Tuning a minibinder against a YtkA-like protein

Our target is a YtkA-like domain-containing protein from Gracilibacillus. The site is built largely from strands, which offer backbone hydrogen bonds alongside hydrophobic and charged side chains.

Here is the target: MKRNWIWLMAVLLMACSPNQVEESSAELYHTEIPLKAKFDLPSEVLPEQEMDMGFLLTQNGKPVENLTNVKLRIWQDQHEDKAVEVIVPYAQDGWYRTNMTLEEDGIYYMQLVANTETSSIMPTKRFIAGELTSEELEQLEKSSKTEPEEHHHGEHH

And here is the starting minibinder, 86 residues long: GRRIEVSVKVRQVKLENNETAFEVDVEIVVRDEDNGGKILSISPWRLTVPSGKAAEVEDKQNRIRIRGTAYEDGSARVEVEVEPLQ

Computed backbone of the complex, before any changes:
């Protein structure tokens, strides 16, 4: 049960107040049904072994069936220009499944691209294949720690 | 108990069809407060959502919902909601 006080909501506003007061909000409510993607990935990924991947697509509480243009892009960290793209075929009950074999240890990203008539989603997830070097582990830990602390500007004056 | 730390970065981008979209990096770190703040998990995500659309992703640990809207004056509003599942 998740009734603890651990819920987080962040709203990022990038400036100006909108001028619209009489906008048709009813249309916005009707177009705000999200396409949802659930990732079913192996707990361990090793190079030169088949990696089975599943993606459950739902919208309005219902499975999204028979899409033919669901794509998966996979690339190694810092090498997105060499990404591999594959079509992820529909299996059943909103599930899209495929498999792939990676050749090298490292930090990887995968991006699922799915479009329905009313919605689009392009989530990207980081994952690790095999063993990382000590440098890669350190870089991973440093990048996760440093980003929330950049609000301090006292030194500029 | 557990402490959940969320960091969010947003970048406005153009898709190949010139449609405005938001590239949102979400990193979720779960720490064990009963054990010196030891990291229990790190869940990095990047979601790209076209302006005016919403997207939701989920794995075994978290549900993330994003909505972004770009306005004609060049401003934007991006909402990010993170719900832990375990």
């Amino acid at each position: 049960m998740k009734r603890n006080w651990i819920w987080l909501m962040a709203v990022l506003l990038m400036a100006c107040s909108p001028n619209q007061v009489e906008e048709s909000s009813a249309e916005l409510y009707h177009t705000e049904i999200p396409l949802k993607a659930k990732f079913d990935l192996p707990s361990e990924v090793l190079p030169e072994q088949e990696m089975d991947m599943g993606f459950l697509l739902t919208q309005n509480g219902k499975p999204v069936e028979n899409l033919t243009n669901v794509k998966l892009r996979i690339w190694q960290d810092q090498h997105e220009d060499k990404a591999v793209e594959v079509i992820v075929p529909y299996a059943q009950d909103g599930w899209y499944r495929t498999n792939m074999t990676l050749e090298e240890d490292g930090i990887y990203y995968m991006q699922l691209v799915a479009n329905t008539e009313t919605s689009s989603i392009m989530p990207t997830k980081r994952f690790i294949a095999g063993e990382l070097t000590s440098e890669e582990l350190e870089q991973l830990e440093k990048s996760s720690k440093t980003e929330p602390e950049e609000h301090h500007h006292g030194e500029h004056h | 108990g557990r402490r959940i730390e969320v960091s969010v970065k947003v970048r406005q981008v153009k898709l190949e069809n010139n449609e405005t979209a938001f590239e949102v990096d979400v990193e979720i770190v779960v720490r064990d407060e009963d054990n010196g703040g030891k990291i229990l998990s790190i869940s990095p995500w990047r979601l790209t959502v076209p302006s005016g659309k919403a997207a939701e992703v989920e794995d075994k640990q978290n549900r993330i919902r994003i909505r972004g809207t770009a306005y004609e004056d060049g401003s934007a509003r991006v909402e990010v909601e993170v719900e832990p599942l375990q």

The binder's third strand runs along target residues Met122 to Arg126, its fourth along Leu35 to Phe39, and its sixth along Leu8 to Met14. Every structure and binding effect here is a computed estimate, and none has been measured. The residues being replaced are always the binder's, and the partners they touch are the target's. Each design is made from, and compared with, the best so far, which we'll call the working design.

We begin in the third strand with P44A and T48I. Pro44 rests against Arg126, and Thr48 against Met122. This variant shows greatly improved predicted binding, and it becomes the working design. The binder shifts, Ala44 forms a backbone hydrogen bond with Arg126, and Ile48 finds no regular partner. Proline lacks an amide hydrogen, so alanine plausibly extends the strand pairing, though we can't separate the two replacements.

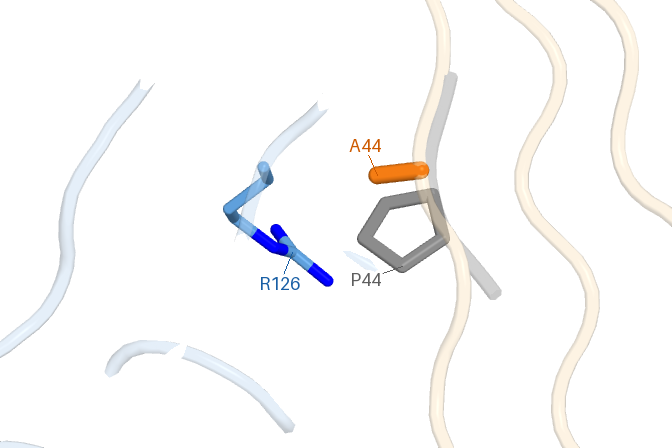
P44A beside the target's Arg126, with the old side chain in gray, the new one in orange and the target in blue. The close-ups each come from a single predicted structure, whose polar contacts are dashed; the description keeps to bonds found in a majority of the models.

Take I39P with R77H. Ile39 lies against Glu141, while Arg77 only grazes Val21 and Ser24. Here's what the pair does: it leaves predicted affinity about the same, and we don't keep it. Neither new residue holds a contact, suggesting that the old contacts are dispensable.

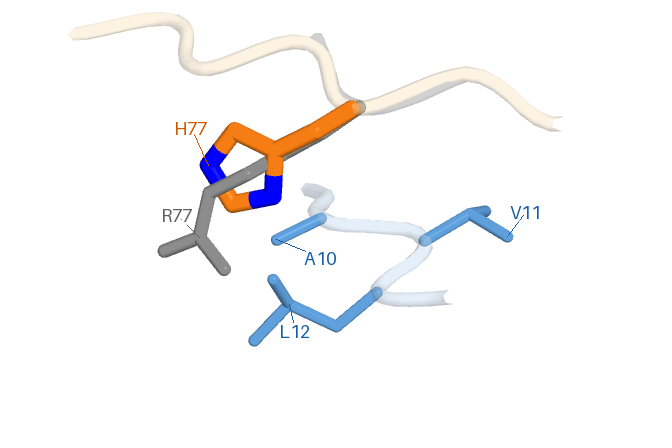
R77H near target Ala10, Val11 and Leu12, with the old binder overlaid on the new pose.

K53N and E56Y sit in the fourth strand, where Lys53 forms a salt bridge with Glu32, and Glu56 with Lys36. Given these replacements, the binder is predicted to bind worse. Tyr56 still touches Lys36 and keeps the backbone bond to Ala37, but both salt bridges disappear. Either loss could be responsible.

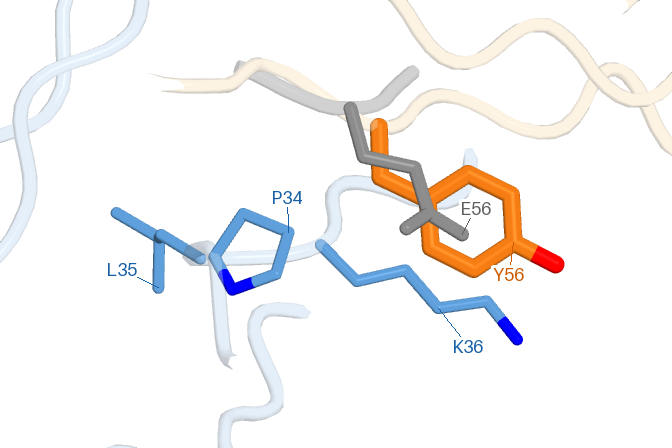
E56Y with target Pro34, Leu35 and Lys36.

In the sixth strand, E79L replaces a glutamate that brushes Ala10 and Leu28. The variant shows essentially unchanged binding in the prediction and is set aside. Leu79 settles against nothing, so its hydrophobic surface probably goes unused.

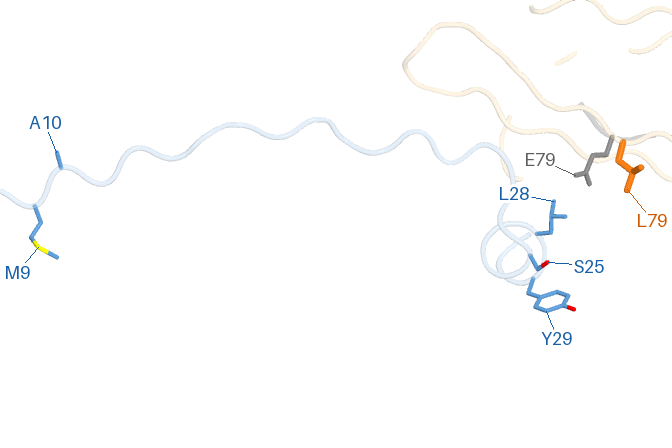
E79L near target Met9, Ala10 and Leu28.

Now consider E58F and E83Q. Glu58 lies against Lys38 and pairs through its backbone with Ala37 and Phe39; Glu83 touches Trp5 and Trp7. Together, the replacements lower predicted affinity. Phe58 preserves its position's contacts, but Gln83 retains only Trp5, and the binder's Glu56 loses its salt bridge to Lys36. Removing negative charge near the target's lysines may hurt, though either replacement could contribute.

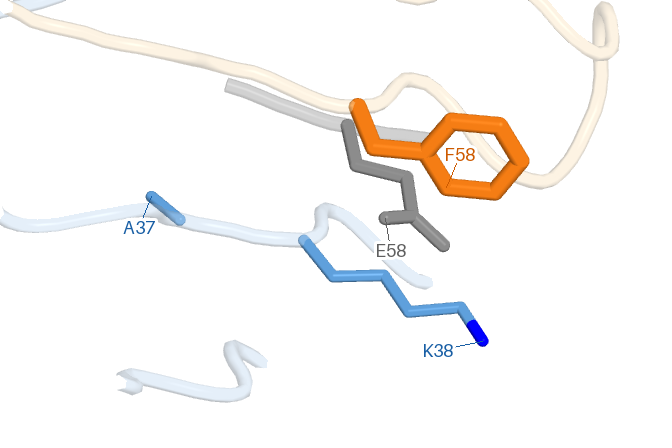
E58F with target Ala37 and Lys38.

E56R and V57D change neighbours: Glu56 pairs with Lys36, and Val57 sits against Pro123. With both, the binder is expected to bind far worse. No reliable bound structure emerges, so we can only reason from chemistry. Arginine would face a positive lysine, and aspartate would bring charge to a hydrophobic contact.

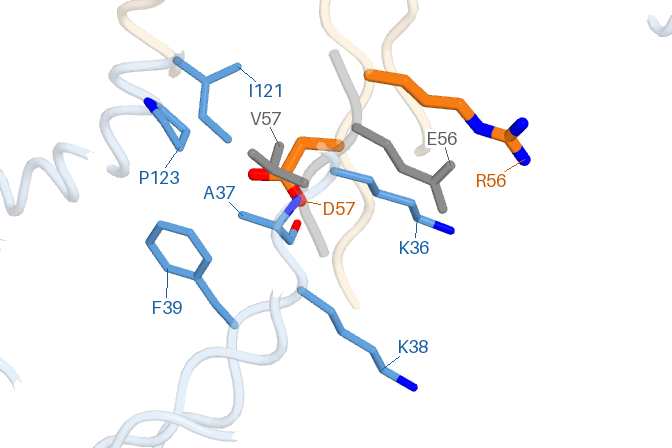
E56R and V57D with target Lys36, Phe39 and Pro123.

V8F enlarges a first-strand valine that just reaches Leu12. This variant shows about the same modelled binding, so Val8 stays. The ring only skims Leu8, apparently finding no pocket to fill.

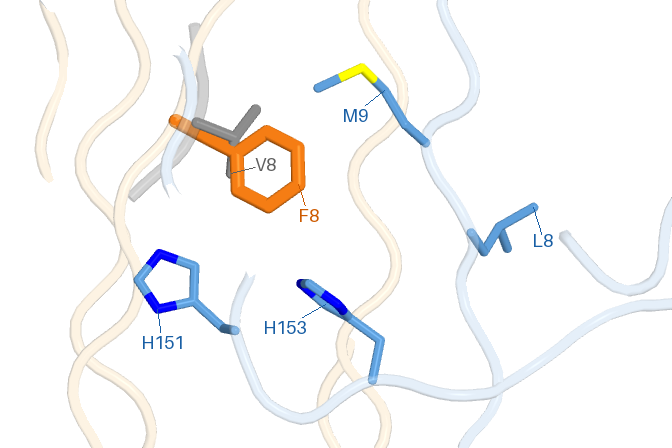
V8F near target Leu8 and Met9, with the old binder superimposed on the new pose.

Next come I48L and E79K. Ile48 has no consistent partner, and Glu79 lightly touches Ala10 and Leu28. The predicted effect is lower affinity. Leu48 gains contact with Met122, Lys79 holds none, and the shifted binder adds contacts elsewhere. These contacts don't explain the decline.

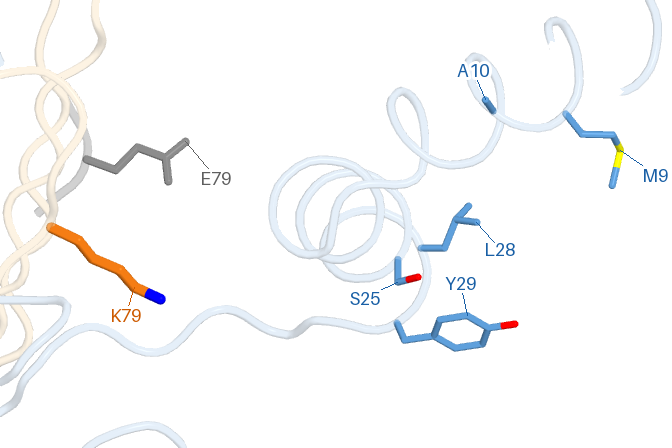
E79K near target Ala10, Ser25 and Leu28.

W45A comes with R67L. Trp45, in the third strand, nestles among Phe39, Pro123 and Lys125, while Arg67, in the fifth, has no lasting contact in the working design. Given this pair, the binder is expected to bind far worse. It can no longer be placed confidently on the target. Losing the tryptophan is the likelier cause, since alanine cannot span two target strands as that broad ring does, but W45A isn't tested alone.

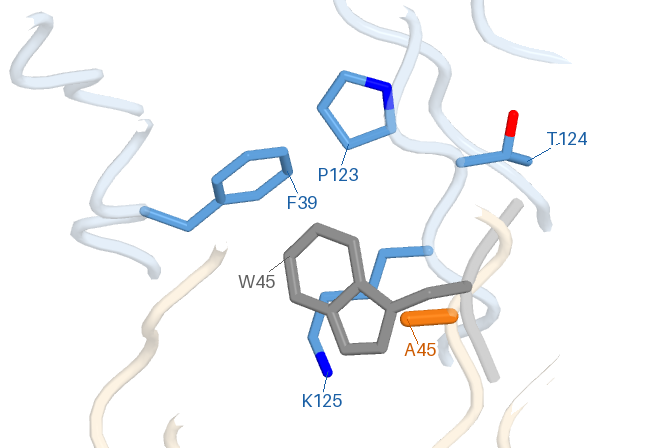
W45A with target Phe39, Pro123 and Lys125.

What about R46F and R67H? Arg46 makes a backbone hydrogen bond with Thr124, and Arg67 is unengaged. The variant shows little change in predicted binding and isn't carried forward. Phe46 keeps the bond and leans on Tyr109 and Thr124, while His67 stays free. At position 46, the backbone may matter more than the side chain.

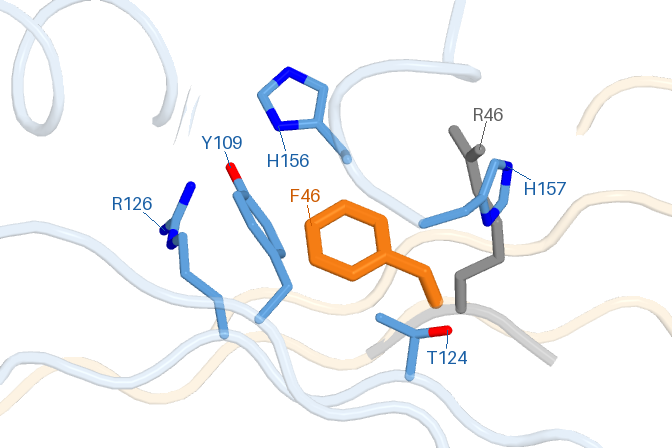
R46F with target Tyr109, Thr124 and Arg126.

E56D keeps the negative charge that pairs with Lys36 and shortens the side chain by one carbon. Here's what it does: it sharply lowers predicted affinity. Asp56 still touches Lys36 and bonds to the backbone of Ala37, but its salt bridge is gone. The binder shifts and loses contacts with Trp5, Trp7 and Leu8, and although its Glu58 now pairs with Lys36, that doesn't compensate. Reach seems to matter here as well as charge.

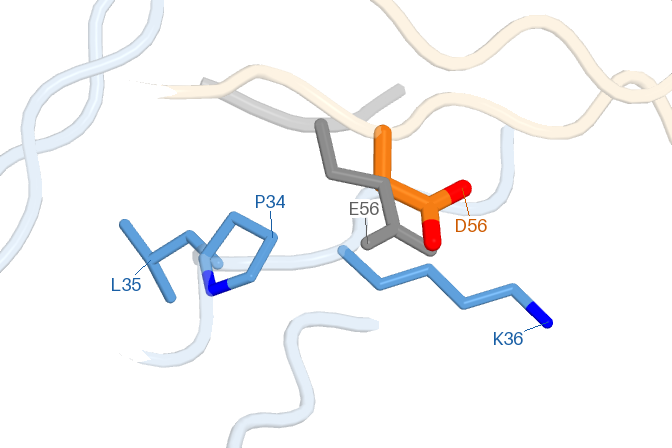
E56D beside target Pro34, Leu35 and Lys36.

D59M is combined with E79L. Asp59, in the loop after the fourth strand, forms a salt bridge with Lys125; Glu79 has only its glancing contacts. This binder is predicted to bind far worse. Met59 lies against Leu41 and Lys125 with no charge to offer, and Leu79 grazes Leu8. Because E79L alone makes little difference, the lost salt bridge is the probable cause.

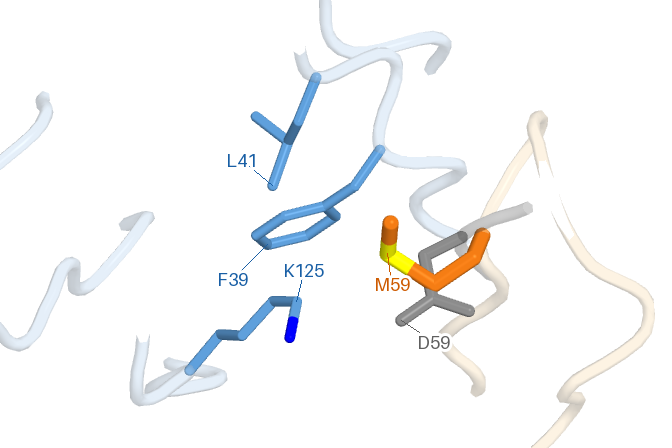
D59M with target Phe39, Leu41 and Lys125.

Now take V8T and E27R. Val8 brushes Leu12, while Glu27, in the second strand, forms a salt bridge with Arg126 and touches Ser144. The variant shows roughly unchanged computed binding, and the working design stands. Thr8 skims Leu8, and Arg27 meets Ser143 while sitting near the like charge of Arg126. New contacts from the binder's Val29 and Leu47 may offset that repulsion, or this bridge may simply contribute little.

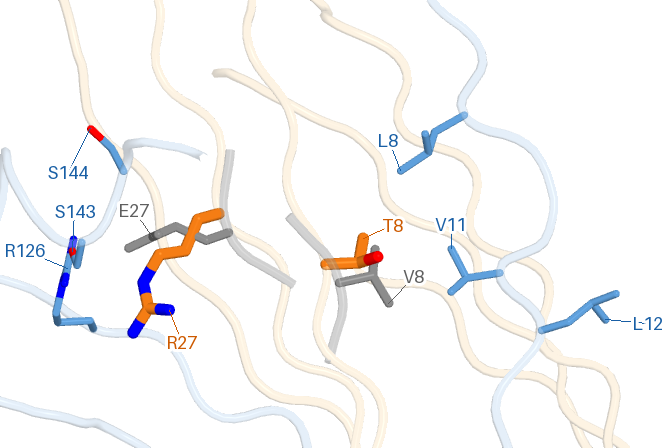
E27R and V8T with target Leu8, Leu12, Arg126, Ser143 and Ser144.

D59W puts a large aromatic residue where aspartate pairs with Lys125. Its effect is a steep fall in predicted affinity. Trp59 lies against Phe39 and Lys125, but as with methionine, hydrophobic contact appears to be a poor substitute for the salt bridge.

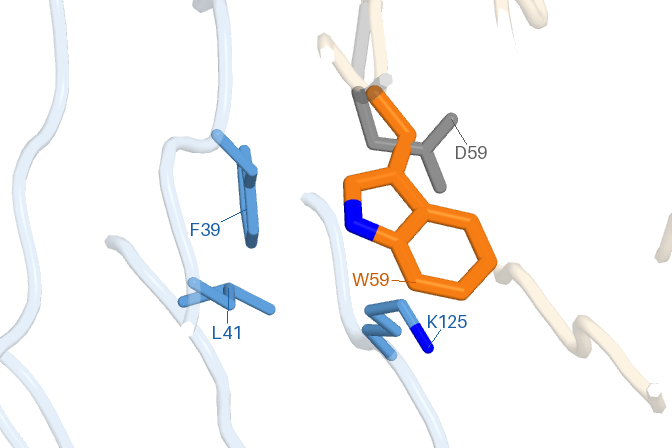
D59W with target Phe39, Leu41 and Lys125.

S7N and P84V alter the first and sixth strands. Ser7 has no regular partner, and Pro84 just reaches Ile6. Given both, the binder is expected to bind much as before, so neither is kept. Asn7 stays free and Val84 only grazes Asn4 and Ile6, probably too lightly to matter.

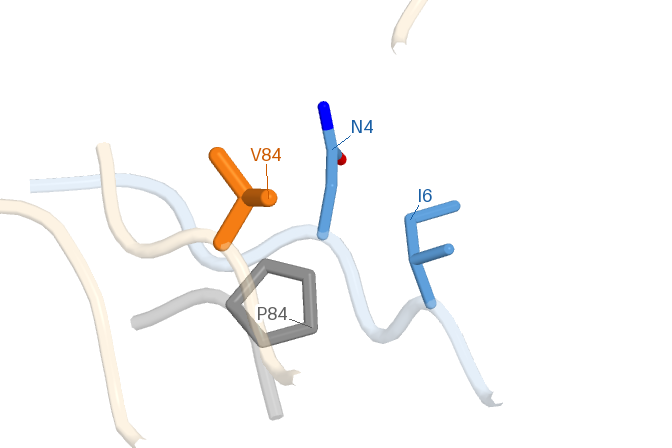
P84V near target Asn4 and Ile6.

A55Q lengthens a fourth-strand alanine that makes faint contact with Pro34. The A55Q variant shows improved predicted binding and becomes the working design. Gln55 hydrogen-bonds to the backbone of Ser120 and rests on Ile121, while the binder's Leu47 regains Pro123. Glutamine's length and amide tip seem to let it engage a target strand that alanine cannot bond with.

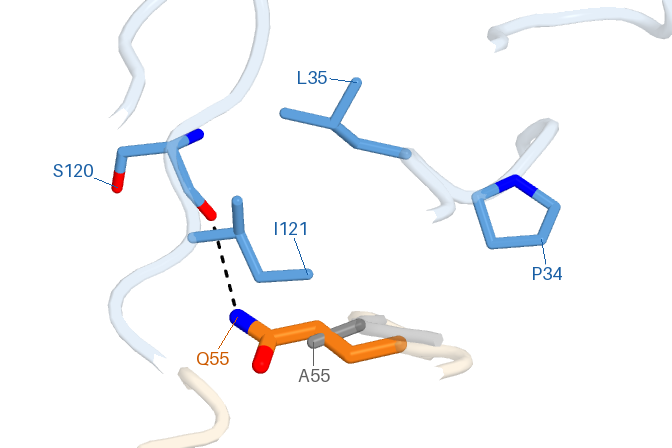
A55Q with target Pro34, Ser120 and Ile121.

On that background, S7N and R67N replace two residues without lasting target contacts. They leave predicted affinity about where it is and aren't retained. Asn7 hydrogen-bonds to the backbone of Ser144, and Asn67 remains free. The new bond may do little more than replace one with water.

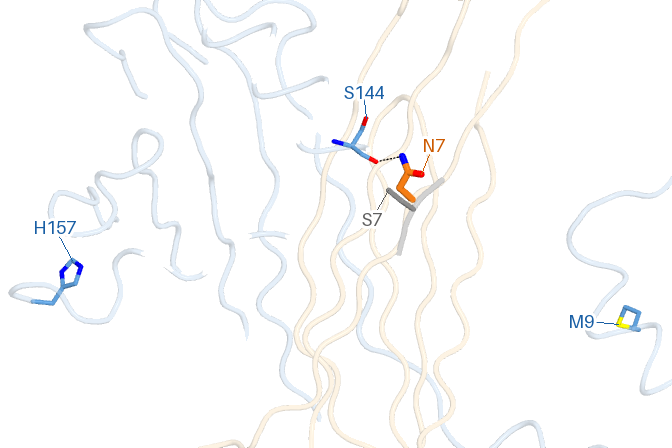
S7N near target Met9, Ser144 and His157.

The best design overall carries P44A, T48I and A55Q, and is predicted to bind far better than the start, with a confidently modelled interface.

Here is its sequence: GRRIEVSVKVRQVKLENNETAFEVDVEIVVRDEDNGGKILSISAWRLIVPSGKAQEVEDKQNRIRIRGTAYEDGSARVEVEVEPLQ

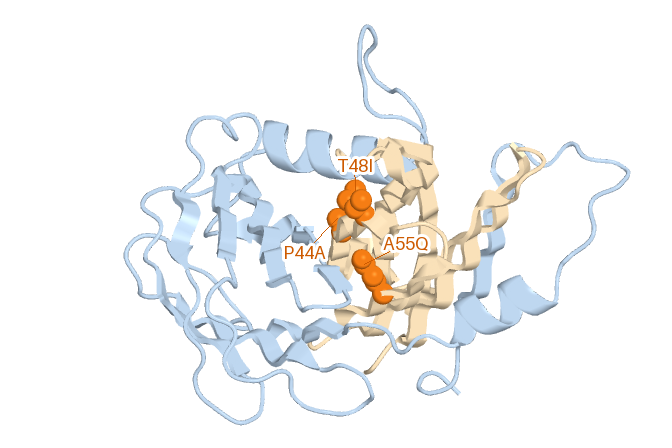
The final complex, with the target pale blue, the binder pale orange and the side chains changed by P44A, T48I and A55Q as orange spheres.

So what does this target want? The predictions favor an interface carried by the binder's third and fourth strands, with backbone pairing at positions 44, 46, 56 and 58. They favor Ala44, with its available amide hydrogen, together with Ile48, which touches the target's Met122 in the final model. A long polar side chain, glutamine, suits position 55. A broad aromatic at 45 and a small hydrophobic residue at 57 appear to suit the patch around the target's Pro123, although that evidence comes from paired replacements.

The clearest predicted preferences are for glutamate at 56 and aspartate at 59, facing the target's Lys36 and Lys125. Avoid shortening the first or trading the second for hydrophobic bulk, and be cautious about removing the binder's nearby charges at 53 and 58. Lightly engaged binder positions such as 7, 8, 77 and 84 tolerate the replacements tried, but offer no predicted gain.